# A minibinder on the helical face of thymidylate kinase

The covered surface of this Chloroflexota thymidylate kinase centres on a helix with exposed alanines, bordered by a strand and by loops rich in glycine and charged residues. An 86-residue minibinder lays two helices across it.

Target sequence: MSLFLSIEGGDGVGKSTQAALLMARLRAASVDALLVHEPGGTEIGEEIRRLVKGDVPRSPMSELFLFEAARAQLVQDVIRPALDAGRVVVTDRYADSSIAYQSFGRGVDIANVRALNQAATAGLTPDATILLDISPERALSRVNGDDGSVGRSDEPDQTRFEQEPLEFHQRVARGFNALASQEPGRWFVVDASTPPEGVADKVWSIVSNLLVLRGIGSNA

Starting binder: QERTRLSKKDLSESEREEFAWLFQDAWFDDGNPEELLELLKLIAKILGGDEDFDDFFDEFLFGDDDDPDDEDFRDFFDDFFDLLAQ

Folding the sequences together gives this model.
């Protein structure tokens, strides 16, 4: 029995940190797990990642097509084969990110985003989605250093979305919350305002329960 | 029981690449040096390690004036997991 997990959340919520801690715990439990990231994980996906992180101007629809193209390749060549082989797959962002960012954030018609997601994923939906939930005001404060933490510098690799005003991030957060409310059986909302180890413990509690339900892992 | 014979610290090449990617992403998206060091310590703790990584991380952070690229992160995590597996 395989398990397909996605981790979602706005910018600055600590998603990569939590994905790394989850992968370490899956390894410690002897679970055969694969991490994928978007855009990326395939040759074309990595090229698309370079484009979307760069300064090339693009319309919201062009941005959406780029993410969806990378997703289509990743699903076909990496995610579905890994799930078919019985592996646990963890994706750092997935189709729900496009609804939150391109529809709620950028204003693209949600029906268009849903149609493109359906095409790109070939209907492949996560068994569970973990939403790392923190207010956009607090997440942005972490990125800028306003809460006493060391803020991010003018790094060349800073994401284009992190440069958007607070109002954009508020729309994205509303998008994730709306999605979670619409599918409470799939979404697990985790308060990400606490220190990383505590957040990771809550994430692991969710994931370890799912592993038990699926009969996956060190249950000899 | 083949799976239970594998060491928690004996990560495959692809697993090491996954951690390197996540760490690189955290480095540029979320992290500052102190938060990234705490992430390494938590990874090591979860995998059963007890090594002190402060000097190891400082060498990566300040051992070269250039910003790290993809290969630098991969090399760092190869060394990290080699050290953890000792």
């Amino acid at each position: 029995m395989s398990l397909f997990l996605s981790i979602e959340g706005g910018d600055g919520v600590g998603k990569s940190t939590q994905a790394a801690l989850l992968m370490a715990r899956l390894r410690a439990a002897s679970v055969d797990a694969l991490l994928v990231h978007e855009p990326g994980g395939t040759e074309i996906g990595e090229e698309i990642r370079r484009l979307v992180k760069g300064d090339v101007p693009r319309s919201p629809m062009s941005e959406l097509f780029l993410f969806e193209a990378a997703r289509a390749q990743l699903v076909q060549d990496v995610i579905r084969p890994a799930l078919d082989a019985g592996r646990v797959v963890v994706t750092d962002r997935y189709a729900d990110s496009s609804i939150a960012y391109q529809s709620f954030g950028r204003g693209v018609d949600i029906a268009n985003v849903r149609a493109l997601n359906q095409a790109a994923t070939a209907g492949l939906t996560p068994d569970a989605t973990i939403l790392l939930d923190i207010s956009p005001e607090r997440a942005l404060s972490r990125v800028n250093g306003d809460d006493g933490s060391v803020g991010r510098s003018d790094e060349p690799d800073q994401t284009r979305f992190e440069q958007e005003p607070l109002e954009f991030h508020q729309r994205v957060a509303r998008g994730f919350n709306a999605l979670a409310s619409q599918e409470p059986g799939r979404w697990f909302v985790v308060d990400a305002s606490t220190p990383p180890e505590g957040v990771a413990d809550k994430v692991w509690s969710i994931v370890s329960n799912l592993l038990v339900l699926r009969g996956i892992g060190s249950n000899a | 029981q083949e799976r239970t014979r594998l060491s928690k610290k004996d990560l495959s090449e692809s697993e090491r690449e996954e951690f390197a990617w996540l760490f690189q992403d955290a480095w540029f998206d979320d992290g500052n040096p102190e938060e990234l060091l705490e992430l390494l310590k938590l990874i090591a703790k979860i995998l059963g390690g007890d090594e002190d990584f402060d000097d190891f991380f400082d060498e990566f952070l300040f051992g070269d004036d250039d910003d790290p690229d993809d290969e630098d992160f991969r090399d760092f995590f190869d060394d990290f997991f080699d050290l953890l597996a000792q």

All structures and binding changes here come from a model's predictions, and none is measured. Each trial makes replacements in the current lead, initially the starting binder, and is compared with it.

## The first helix and its neighbours

Trial 1 combines E15D, E18L and D30E. Binder E15 forms a salt bridge with target R27, E18 hydrogen-bonds to the backbone of target L35, and D30 grazes the target's loops. In a word, the predicted result is worse, and by far. D15 keeps the bridge, but L18 cannot make the hydrogen bond, a plausible cost. The binder also shifts, and its D29 loses a backbone bond to target R152.

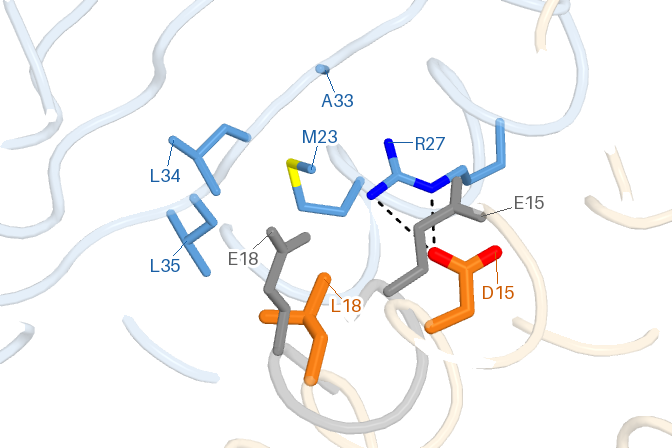
E18L and E15D near target R27 and L35, with old side chains gray, new ones orange and target residues blue. Each close-up shows one of several predicted models, with close polar atoms joined by dashes; only those that persist from model to model count as bonds in the text.

Trial 2 pairs F28W with L42M. F28 rests on target D157 and bonds through its backbone to R152, while L42 meets target L21 and E197. For this variant, binding probably persists about unchanged, and the lead stays. M42 keeps both partners but W28 finds no lasting one, suggesting that the phenylalanine's contacts are dispensable.

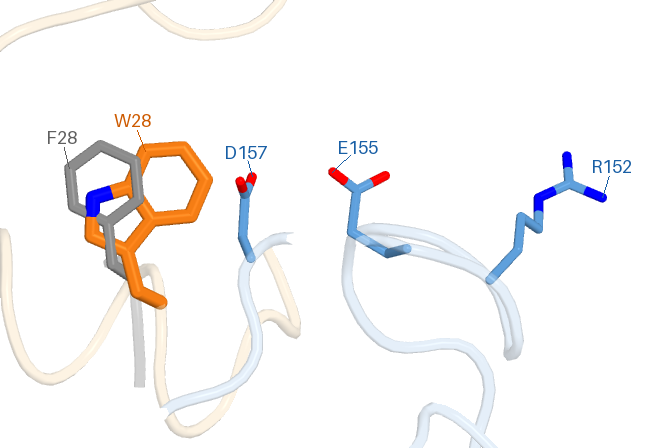
F28W beside target R152, E155 and D157.

Trial 3 makes E15K and L39A, at the bridge to target R27 and a leucine lying against target T17 and L21. The predicted interaction suffers badly. The model cannot place the binder reliably, so new contacts are unknown. Charge repulsion from R27 and lost nonpolar bulk could each contribute.

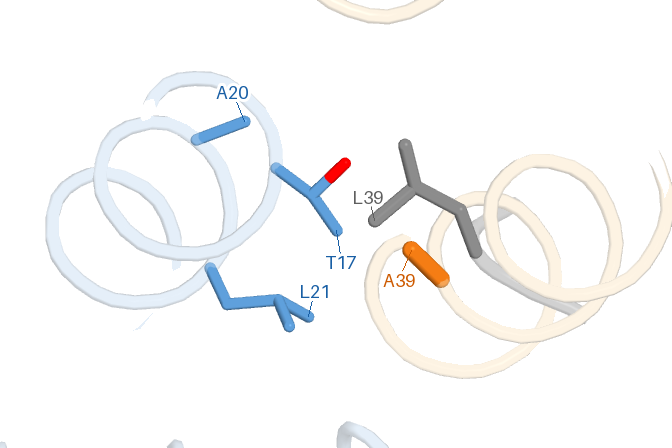
L39A beside target T17, A20 and L21.

Trial 4 brings F19I, F28P and L42K. F19 covers target A20, M23 and A24, F28 meets target R152 and D157, and L42 meets L21 and E197. Under these replacements, predicted affinity goes down steeply. No dependable arrangement emerges. Isoleucine may cover less of the patch, proline may strain the helix, and lysine brings charge to a nonpolar contact.

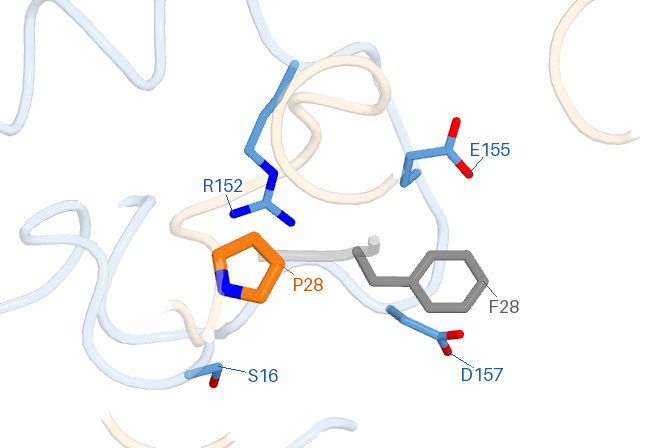
F28P, with the variant laid onto the earlier design's pose, near target R152 and D157.

Trial 5 tests L11R, F28V and L47Q. Both leucines lie against target R27, L47 also reaches A24, and F28 sits on target D157. The variant's expected affinity falls far below the current lead's. Its placement is uncertain, but a positive charge and a polar amide seem poor substitutes for leucines flanking an arginine.

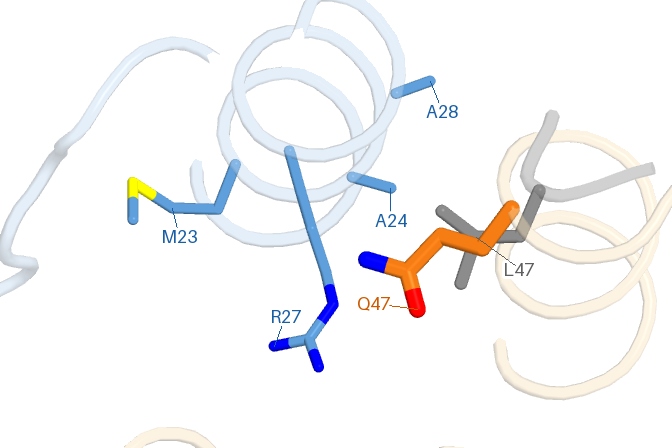
L47Q near target A24 and R27.

## Contacts with the target's strands and loops

Trial 6 joins W21H and D30Q. W21 leans on target H37 and R49 and hydrogen-bonds to H37, whereas D30 only skims the loops. The one-word forecast is worse. H21 holds no lasting contact, Q30 brushes target R142 and V143, and binder D25 loses its bond to target S16. The smaller ring may fail to span the gap that tryptophan fills.

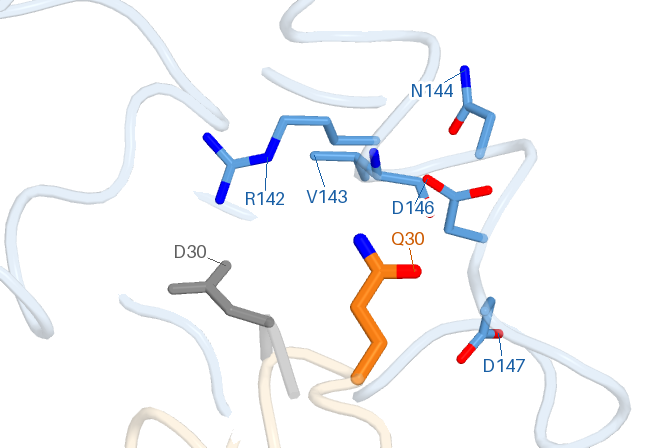
D30Q near target R142 and V143, with the old binder laid onto the new pose.

Trial 7 combines L11A, at a contact with target R27, and F28Y, beside target R152 and D157. Binding probably stays about the same, leaving the lead in place. A11 hardly reaches R27, and Y28 settles against target Q158. Neither original side chain appears essential.

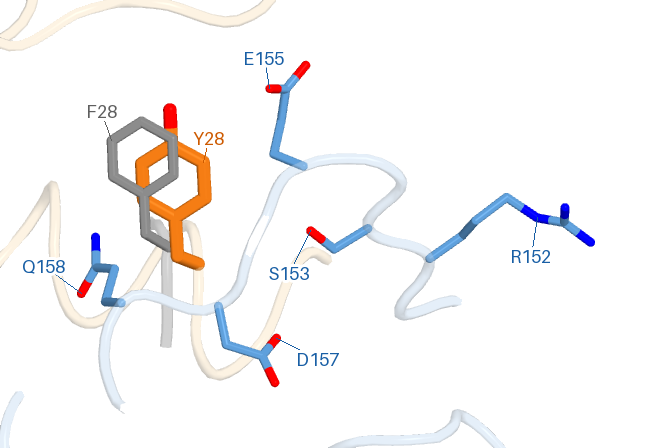
F28Y near target R152, D157 and Q158.

Trial 8 makes S14E, F28K and I43V. S14 has no regular partner, F28 meets target R152 and D157, and I43 lightly touches target A20, L21 and A24. The modelled interaction benefits, and this variant becomes the current lead. E14 lies against target L34 and forms a salt bridge with R87, K28 only grazes D157, and V43 keeps the light contacts. The added bridge is a likely contributor, though it is not tested alone.

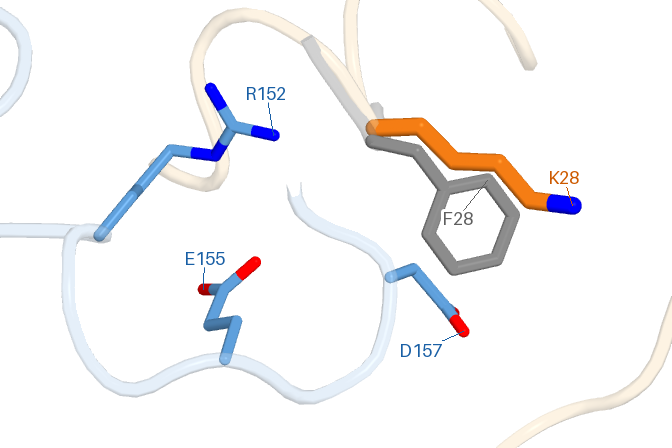
F28K beside target R152, E155 and D157.

Trial 9 pairs D29E with G31K. D29 sits near the like charge of target E162, and G31 brushes target R152. Under this pair, predicted affinity goes up, so both are carried forward in the current lead. E29 rests on target G12 and hydrogen-bonds to its backbone, while K31 just reaches target E155. Glutamate's extra length may trade repulsion for a bond to the glycine-rich loop, although lysine could share the credit.

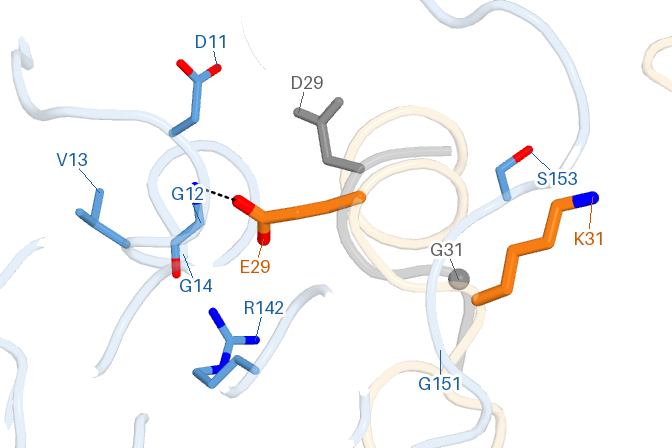
D29E and G31K near target G12, R142 and S153.

## The central helix of the target and its rim

Trial 10 tests R5K, F19L and N32D. Of the old residues, only F19 engages the target, across A20, M23 and A24. Computed affinity decreases sharply relative to the current lead. L19 retains only A20, positions 5 and 32 remain unengaged, and binder E29 no longer rests on target G12. The flat patch probably needs a broad ring to cover it.

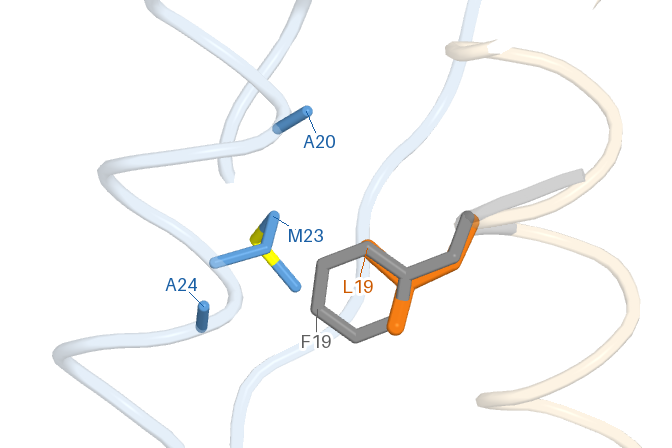
F19L against target A20, M23 and A24.

Trial 11 introduces E15Y, D30A and L39Y. E15 pairs with target R27, D30 skims target R142, and L39 meets T17 and L21. Summed up briefly, the prediction is much worse. The model finds no trustworthy binding position. Tyrosine cannot preserve the salt bridge at 15 and may be too bulky at 39.

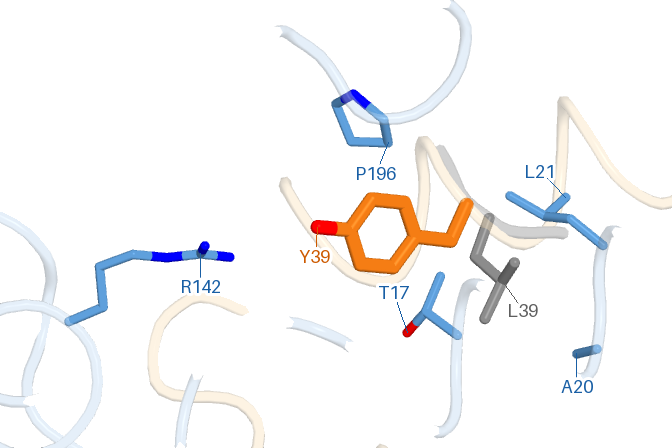
L39Y near target T17, A20 and L21.

Trial 12 combines R5K, at a position without a partner, and K8L, where lysine touches target A28 and hydrogen-bonds to S30. For this variant, binding probably deteriorates. L8 keeps A28 but loses the bond. That loss may matter, even though binder K28 gains a salt bridge to target D157.

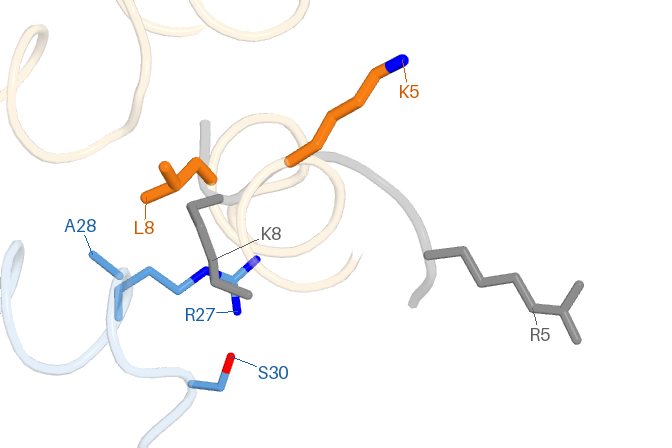
K8L and R5K near target R27, A28 and S30.

Trial 13 pairs K8L with K31Q, changing the lysine at target A28 and S30 and the one grazing target E155. The interaction is predicted to suffer. L8 now has no persistent contact, and Q31 skims the target loop from V150 to S153. Both K8L variants decline, which suggests that the S30 bond is useful without isolating its effect.

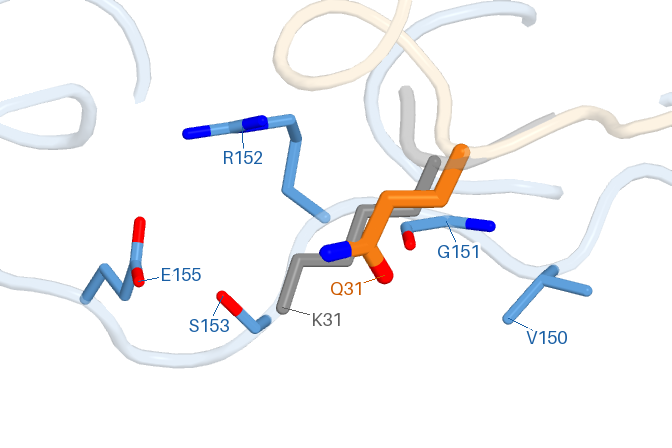
K31Q beside target V150 to S153 and E155.

## The strand edge and the glycine-rich loop

Trial 14 makes E18R and E38M. E18 bonds to the backbone of target L35, and E38 has no settled partner. Under these replacements, expected affinity goes down greatly. R18 still bonds to L35 and M38 gains target P196, so the contacts do not explain the drop. The added positive charge might disfavor a surface bearing R27 and R87.

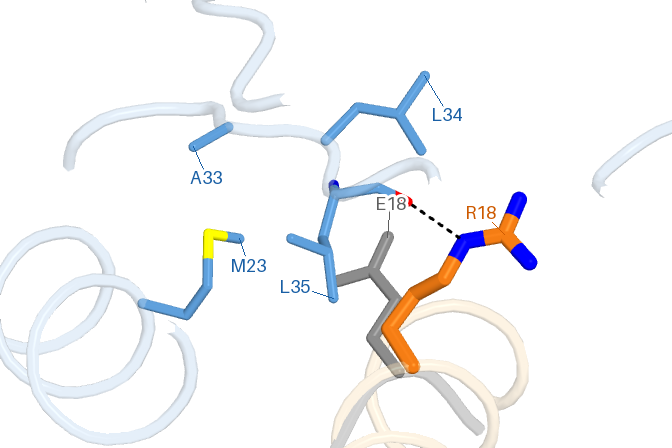
E18R near target A33, L34 and L35.

Trial 15 brings D10P, K31G and D64P. D10 makes a backbone hydrogen bond with target R27, K31 brushes target E155, and D64 is unengaged. Predicted affinity decreases relative to the current lead. P10 scarcely meets R27, although binder K9 gains a backbone bond to it, and neither G31 nor P64 holds a contact. Altered loop flexibility could be responsible, but the cause is unclear.

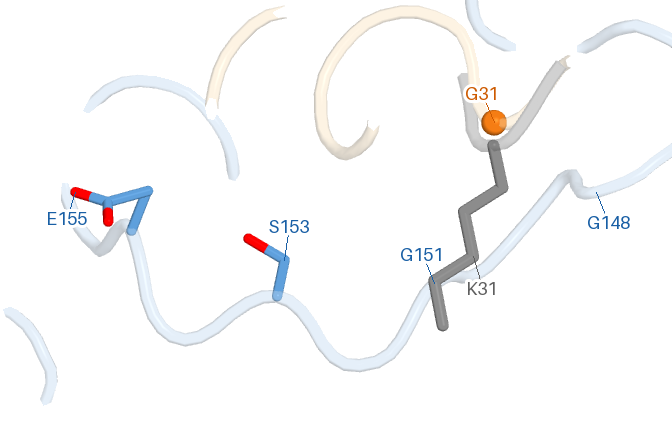
K31G near target G151, S153 and E155.

Trial 16 pairs L22Q with E29G. L22 nestles among target S16, A19, A20 and L35, and E29 bonds to target G12. In short, the predicted outcome is far worse. Q22 gains a hydrogen bond to S16 but gives up both alanines, G29 loses G12, and binder E18 loses its bond to target L35. The new polar contact apparently cannot repay these losses.

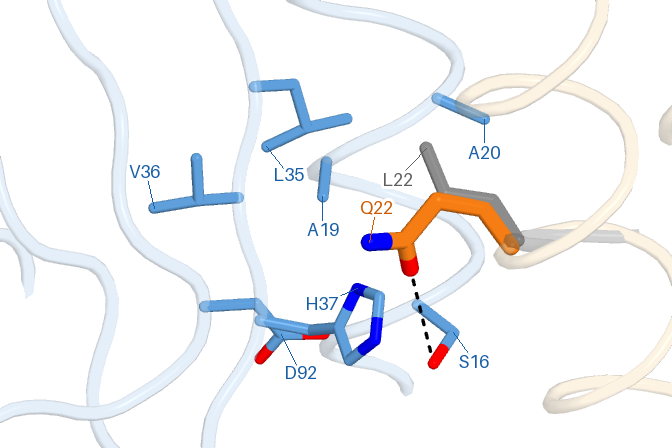
L22Q among target S16, A19, A20 and L35.

## What the target wants from a binder

The best design is the lead from trial 9, carrying S14E, F28K, D29E, G31K and I43V. It has a confidently modelled interface and is predicted to bind far better than the start.

Final binder: QERTRLSKKDLSEEEREEFAWLFQDAWKEDKNPEELLELLKLVAKILGGDEDFDDFFDEFLFGDDDDPDDEDFRDFFDDFFDLLAQ

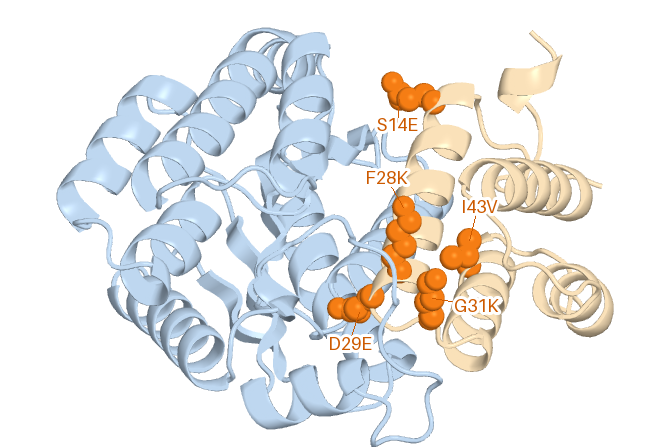
The final complex, with the target pale blue, the binder pale orange and side chains that differ from the start as orange spheres.

Because every trial combines replacements, preferences at single positions are inferences. The predictions favor a nonpolar centre: binder F19 spread over target A20, M23 and A24, L22 beside A19 and A20, and L39, L42, I46 and L47 along the same target helix. A large aromatic at binder position 21 suits target H37 and R49.

Around that centre, they favor binder glutamates at 14 for target R87, 15 for R27, 18 for the L35 backbone and 29 for the G12 backbone, along with lysine at 8 for S30. Position 28 accepts tryptophan, tyrosine or lysine, while alanine at 11 and methionine at 42 appear tolerated.

They disfavor smaller side chains at 19 and 21, polar groups in the nonpolar centre, reversed charges at 15 and 18, and proline in the binding helix or the loop before it.